User: How does this 65-residue minibinder sit on its target, a STAS/SEC14 domain-containing protein from Flammeovirgaceae?

Target: MFDFYKSANISIQFYEENSLLRANWFPESEEMTEEVLKKELLYWANGIKQFLPTRLLVDSRQFIFTISPSMQIWMAENIYPFYTKNEVKKQAFLVSHDFIARISIMQGVQEVGSIITESQYFVLEKEAFSWLLKEVNHTS

Starting binder: MEELTEAQKELRKALLEKYAREEKELIEEKRAAGESEEEIEEIIELLAHMSILFYQGVENKVKKQ

A model of the two together, with the target as the first chain:
């Protein structure tokens, strides 16, 4: 395990044995501006470029920031190209139990496919790791 | 923990309405800037795929209320 980056808002580690880049959001992230969020996400993208992980794990259970539509477009233009260019295969998010219950009610069955990379949400870290470590199923 | 307090319901409603307003404004800005209807549709589809990120932040913020 290699500690790549840490700020007041996020920490990022690379796990060479699993080709896995992990982000852990801290509750202090609630106080970020979008400008600070962009800087944190550029460190994440640089970690992807530097370590070429095939797997991503984002622990967002303490992420309280509400991402605007314009910020989502910025991410699609500035962050997600690093996923495709560096051939990231799978991304797991750790989320709260309350989030999963709420999203199922609002949107029906959770969609697992992605245009950019295969992504899935988990409450339990062990289930996220089990899914991430399965053989990559690339059917594009 | 399925039931929200009235304060939590009001915060959630306000956040959803703000996001909807911001999305409408973004689309209007893109159209006024001369983006084609095809480009606008791609943006709408992208935002639909990424709406999970917004809802994640909303639910965490509402629960903190």

Expert: It uses three helices. In the first, Y19, E22, E23 and L26 gather around target P69. In the second, L46 and L47 cover target P69, I73 and A76. The third sets I52, Q56 and E59 against target F99, hydrogen-bonds to the target backbone through N60, and forms salt bridges from K61 and K64 to target E30 and from K63 to target D98. Every structure and binding outcome here is computed, not measured.

User: Each step edits the best binder so far, the incumbent. Does H49E make it bind more tightly or more loosely?

Expert: Neither; it is predicted to bind about as well. In a binder loop, H49 rests against target I115. Glutamate keeps that contact and also reaches target V112 and G113, without evident benefit, so H49 stays.

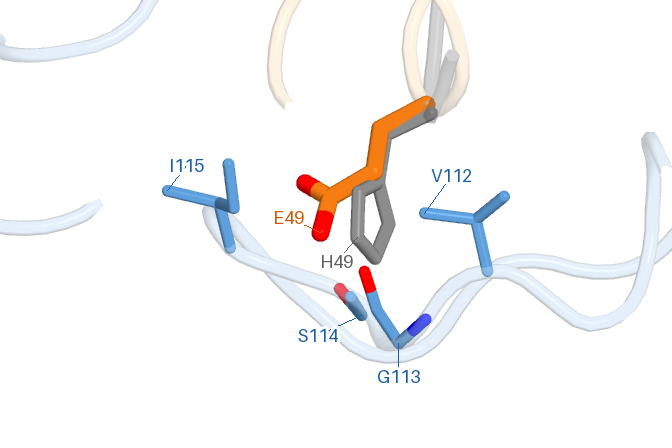
H49E beside target V112, G113 and I115, with the old side chain gray, the new one orange and target residues blue. Here and below, any dashes link polar atoms that lie close in one sampled model; some don't hold up in repeat predictions, and the text doesn't count them.

User: Does L4I bring stronger binding?

Expert: No, predicted binding matches the incumbent's. L4, in the binder's opening loop, only grazes target R102, and isoleucine finds no lasting contact. There seems little to lose here, and the edit is dropped.

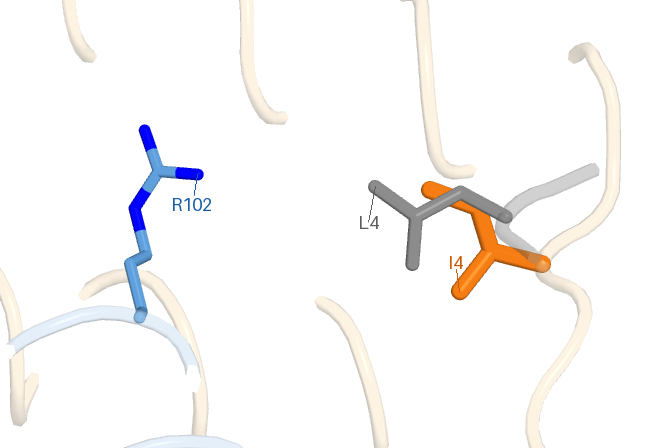
L4I with target R102.

User: Is E22K a good or bad idea for binding?

Expert: Neither, really; modelled binding holds steady. Both side chains lean from the first helix onto target P69, which suggests this contact is indifferent to the sign of the charge. E22 remains.

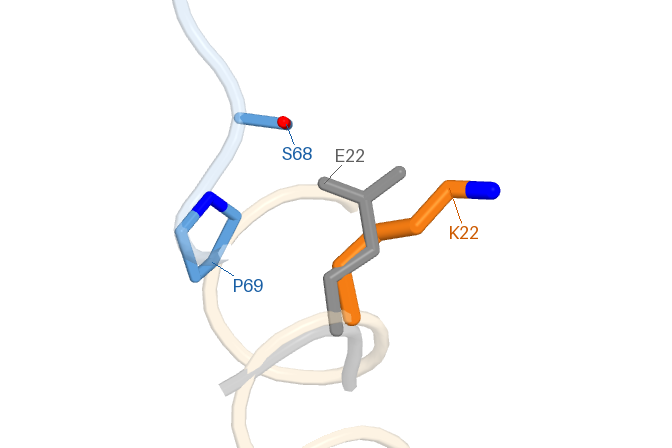
E22K with target S68 and P69.

User: After N60H, does the binder attach better?

Expert: No, it is predicted to attach less well. N60, in the third helix, hydrogen-bonds to the backbone of target S60 and F63. Histidine keeps the F63 bond but trades S60 for target S96, and binder K61 loses its salt bridge to target E30. The ring may fit this loop less neatly than the small amide, which stays.

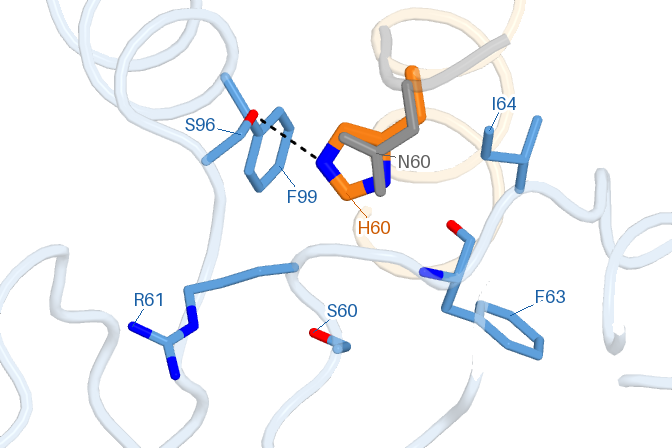
N60H among target S60, R61, F63, I64 and S96.

User: Suppose E59K were present. Would this be a poorer binder?

Expert: Yes, a far poorer one in the prediction, so it is discarded. E59, in the third helix, lies against target F99 and R102. The lysine variant cannot be placed reliably on the target, leaving no new contacts to interpret.

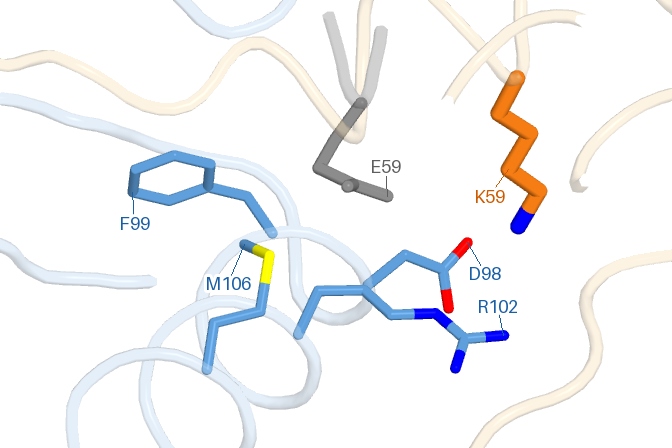
E59K laid onto the earlier design's pose, with target D98, F99, R102 and M106.

User: Does E59R disrupt association with the target?

Expert: No, computed association is essentially unaffected. Arginine leaves target F99 and R102 to contact target S96 and form a salt bridge with target D98. Positive charge alone therefore cannot explain the lysine result; perhaps arginine compensates through a pairing that lysine fails to make. The incumbent keeps E59.

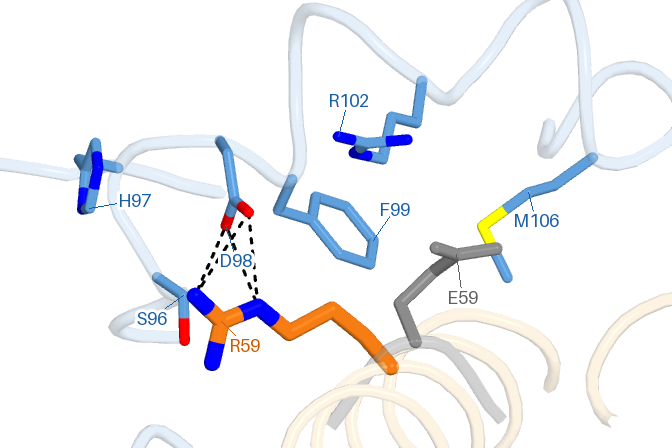
E59R with target S96, D98, F99 and R102.

User: Is binding tighter or looser with E2Q?

Expert: Neither; it is expected to be about the same. E2, in the opening loop, has no settled partner, and glutamine merely brushes target D98. The starting design is still the incumbent.

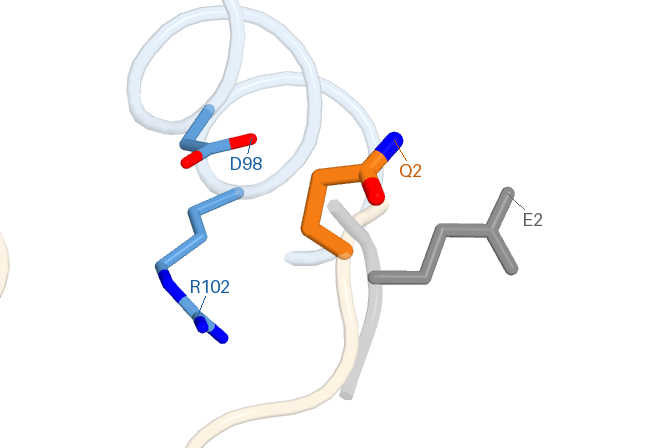
E2Q with target D98 and R102.

User: Does E23S strengthen binding?

Expert: Yes, stronger binding is predicted, and this becomes the incumbent. Both residues touch target P69 from the first helix, so the local contact does not explain the gain. Elsewhere, binder Y19, L46 and I52 gain packing against target Q72, I73 and F93 respectively, while binder M50 draws away from target Q72 and Y80, and binder Q56 loses its hydrogen bond to target S60. A small, neutral side chain may let the helices settle differently.

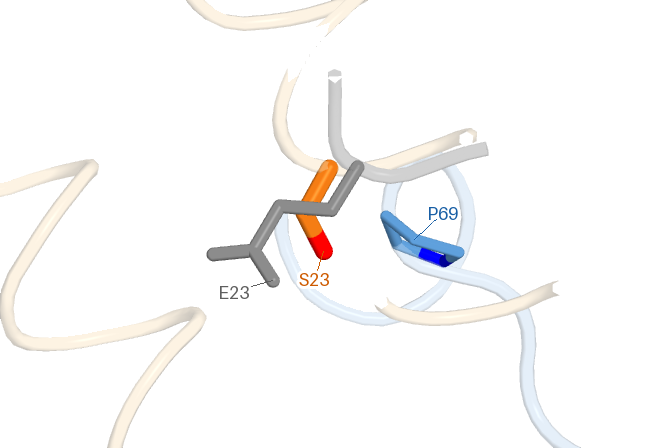
E23S beside target P69.

User: With S23 in place, is Y19F a good idea or a bad one?

Expert: Neither; predicted affinity holds steady. Phenylalanine preserves this first-helix ring's packing against target S68 and P69 but loses contact with target Q72, including the hydrogen bond. The hydroxyl appears dispensable, though Y19 is retained.

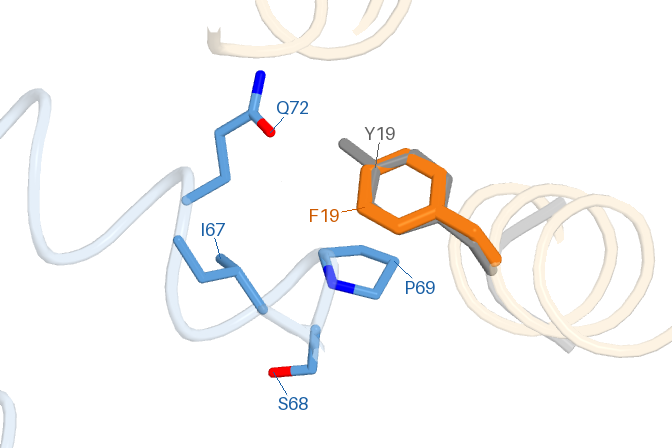
Y19F with target S68, P69 and Q72.

User: Does the binder attach better after L47R?

Expert: No, modelled attachment is weaker. L47, in the second helix, covers target P69 and I73. Arginine exchanges P69 for target Q72, and neighbouring binder L46 loses its hold on target I73. A long, charged side chain probably suits this nonpolar patch less well, and leucine stays.

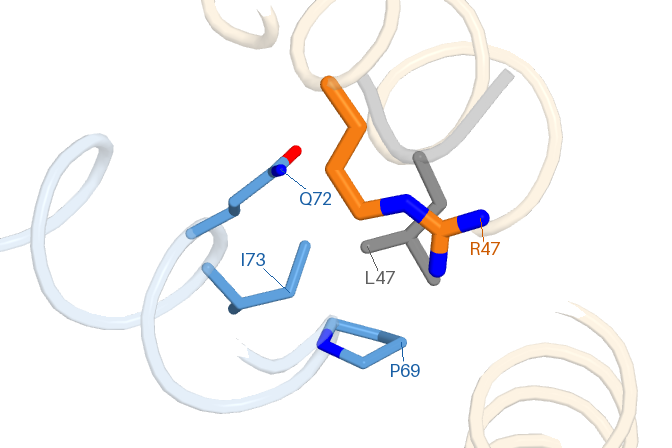
L47R with target P69, Q72 and I73.

User: Would V58E make a poorer binder?

Expert: Yes, a much poorer one by prediction. V58, in the third helix, only skims target F65 and T66, and the variant has no dependable bound arrangement. Such light contacts do not explain the loss. Glutamate might put charge somewhere poorly hydrated or disturb the binder's own packing. V58 is kept.

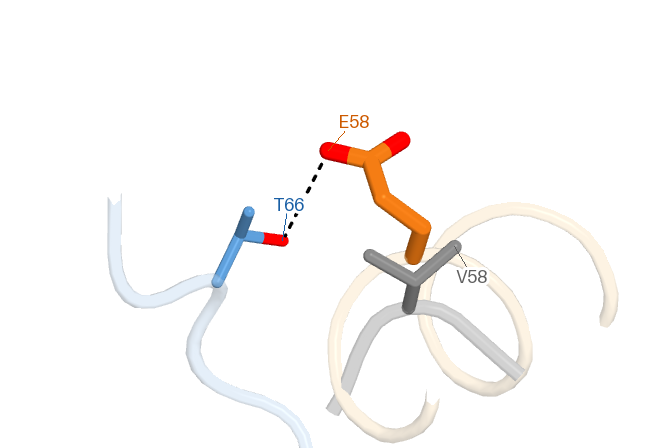
V58E with target T66.

User: Does K64N disrupt the association?

Expert: No, predicted association is about unchanged. K64, at the end of the third helix, forms a salt bridge with target E30, whereas asparagine makes only glancing contact with target E30 and I64. The bridge seems to contribute little, as is common near a protein's surface. The edit is not adopted.

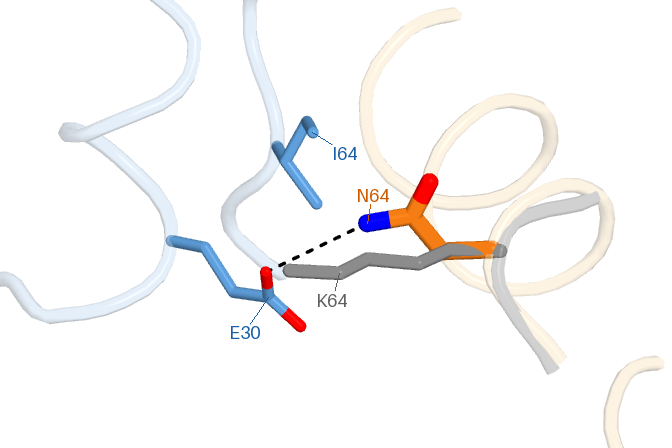
K64N with target E30 and I64.

User: Does the M50P variant bind more tightly or more loosely than the incumbent?

Expert: More tightly, as modelled, so the new incumbent carries P50 along with S23. M50, in the loop between the second and third helices, by now only brushes target Q72, G108 and Q110. Proline just grazes target Q72, while binder L26 gains contact with target S70. Because proline restricts the backbone, it may help by holding the loop in a shape that seats the helices well.

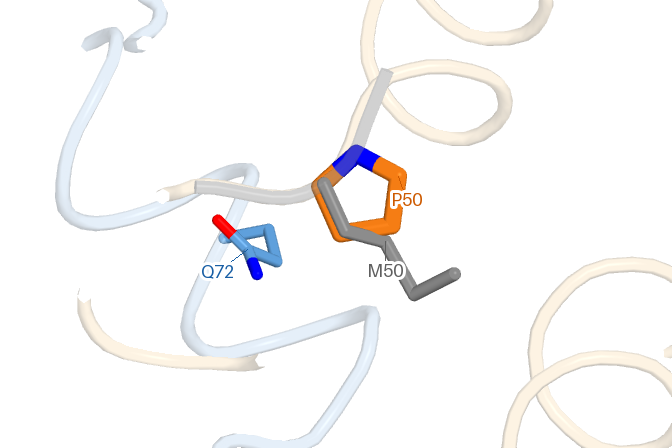
M50P beside target Q72.

User: Does L26E produce stronger binding?

Expert: No, predicted binding weakens sharply. L26, in the first helix, nestles against target P69, S70 and I73; with glutamate, no trustworthy placement emerges. Burying a carboxylate against this largely nonpolar surface is probably costly, and leucine stays.

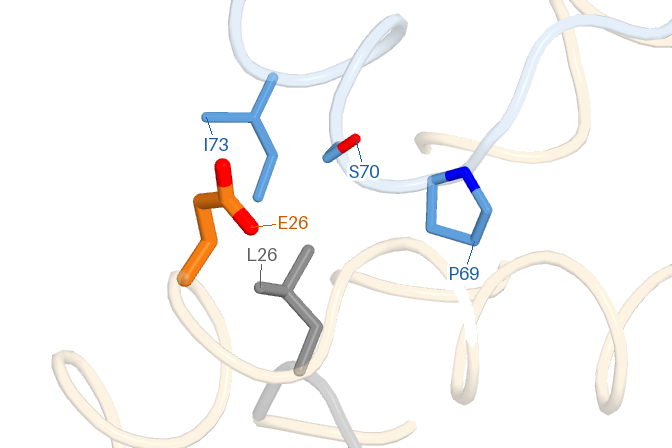
L26E laid onto the earlier design's pose, with target P69, S70 and I73.

User: M1Y: good or bad for binding?

Expert: Neither; computed binding stays level. The binder's first residue goes from faint contact with target D98 and A101 to resting against target A101 and R102. Packing at a presumably mobile chain end may be worth little. M1 remains.

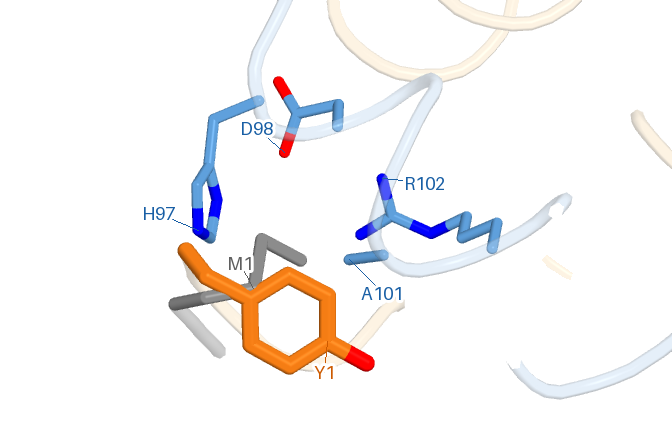
M1Y with target D98, A101 and R102.

User: Is attachment better after Y55R?

Expert: No, it is expected to be about as before. Y55, in the third helix, meets target F99, M106 and V109. Arginine loses M106 but keeps the others, perhaps because its long stem and flat tip partly stand in for the ring. The incumbent is unchanged.

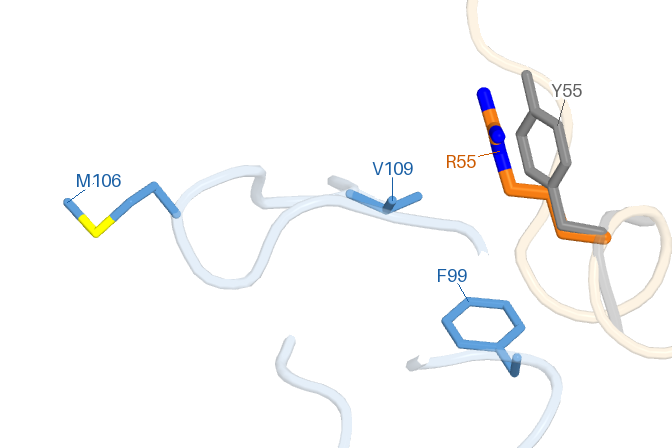
Y55R with target F99, M106 and V109.

User: Suppose the step is N60E. Is the binder poorer?

Expert: Yes, it is predicted to be poorer. In this incumbent, N60 hydrogen-bonds to the backbone of target R61 and F63. Glutamate gives up those bonds for one to target S96, while still touching target I64. Unlike asparagine, it has no side-chain donor, and like histidine it is larger, so both results suggest a need for the short amide's geometry. N60 stays.

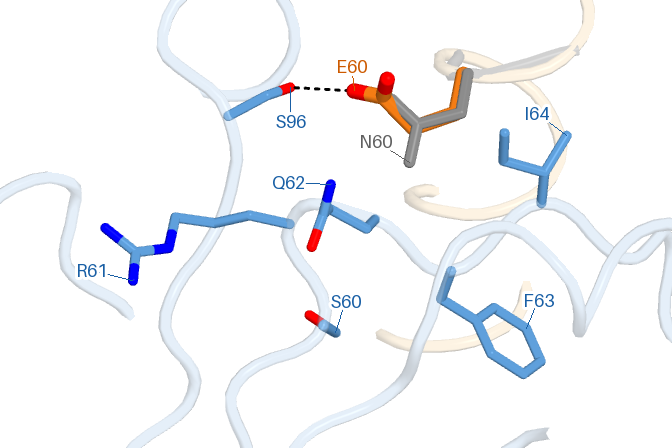
N60E among target R61, F63, I64 and S96.

User: Which design comes out best?

Expert: The one carrying E23S and M50P, which is predicted to bind far better than the start, with a confidently modelled interface.

Final binder: MEELTEAQKELRKALLEKYARESKELIEEKRAAGESEEEIEEIIELLAHPSILFYQGVENKVKKQ

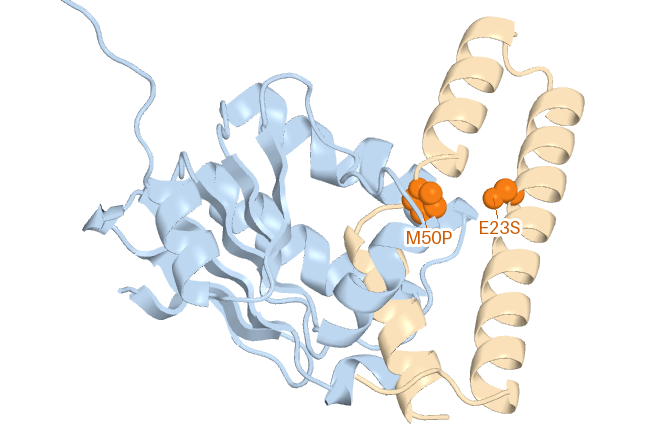
The final complex, with the target pale blue, the binder pale orange and the E23S and M50P side chains as orange spheres.

User: What does this target want from a binder?

Expert: The predictions favor nonpolar cover for target P69 and I73, supplied by binder L26 and L47, with a ring at 19 beside them that needs no hydroxyl. They also favor asparagine at binder position 60, bonding to the target backbone around F63. Binder I52, L53 and F54 cover further hydrophobic surface, including target F93, F99, W25 and I67, though no edit tests them. Binder E59 pairs with target R102 in the final model; arginine is tolerated there in the starting design, but lysine is not.

The predicted gains come from a small, neutral serine at 23 and a proline in the loop at 50, apparently by improving how the binder sits. The edits tried at 1, 2, 4, 22, 49, 55 and 64 make little difference. The predictions argue against charge in place of L26, L47 or V58, and against larger substitutes for N60. V58 also shows that a residue can matter greatly to modelled binding while hardly meeting the target.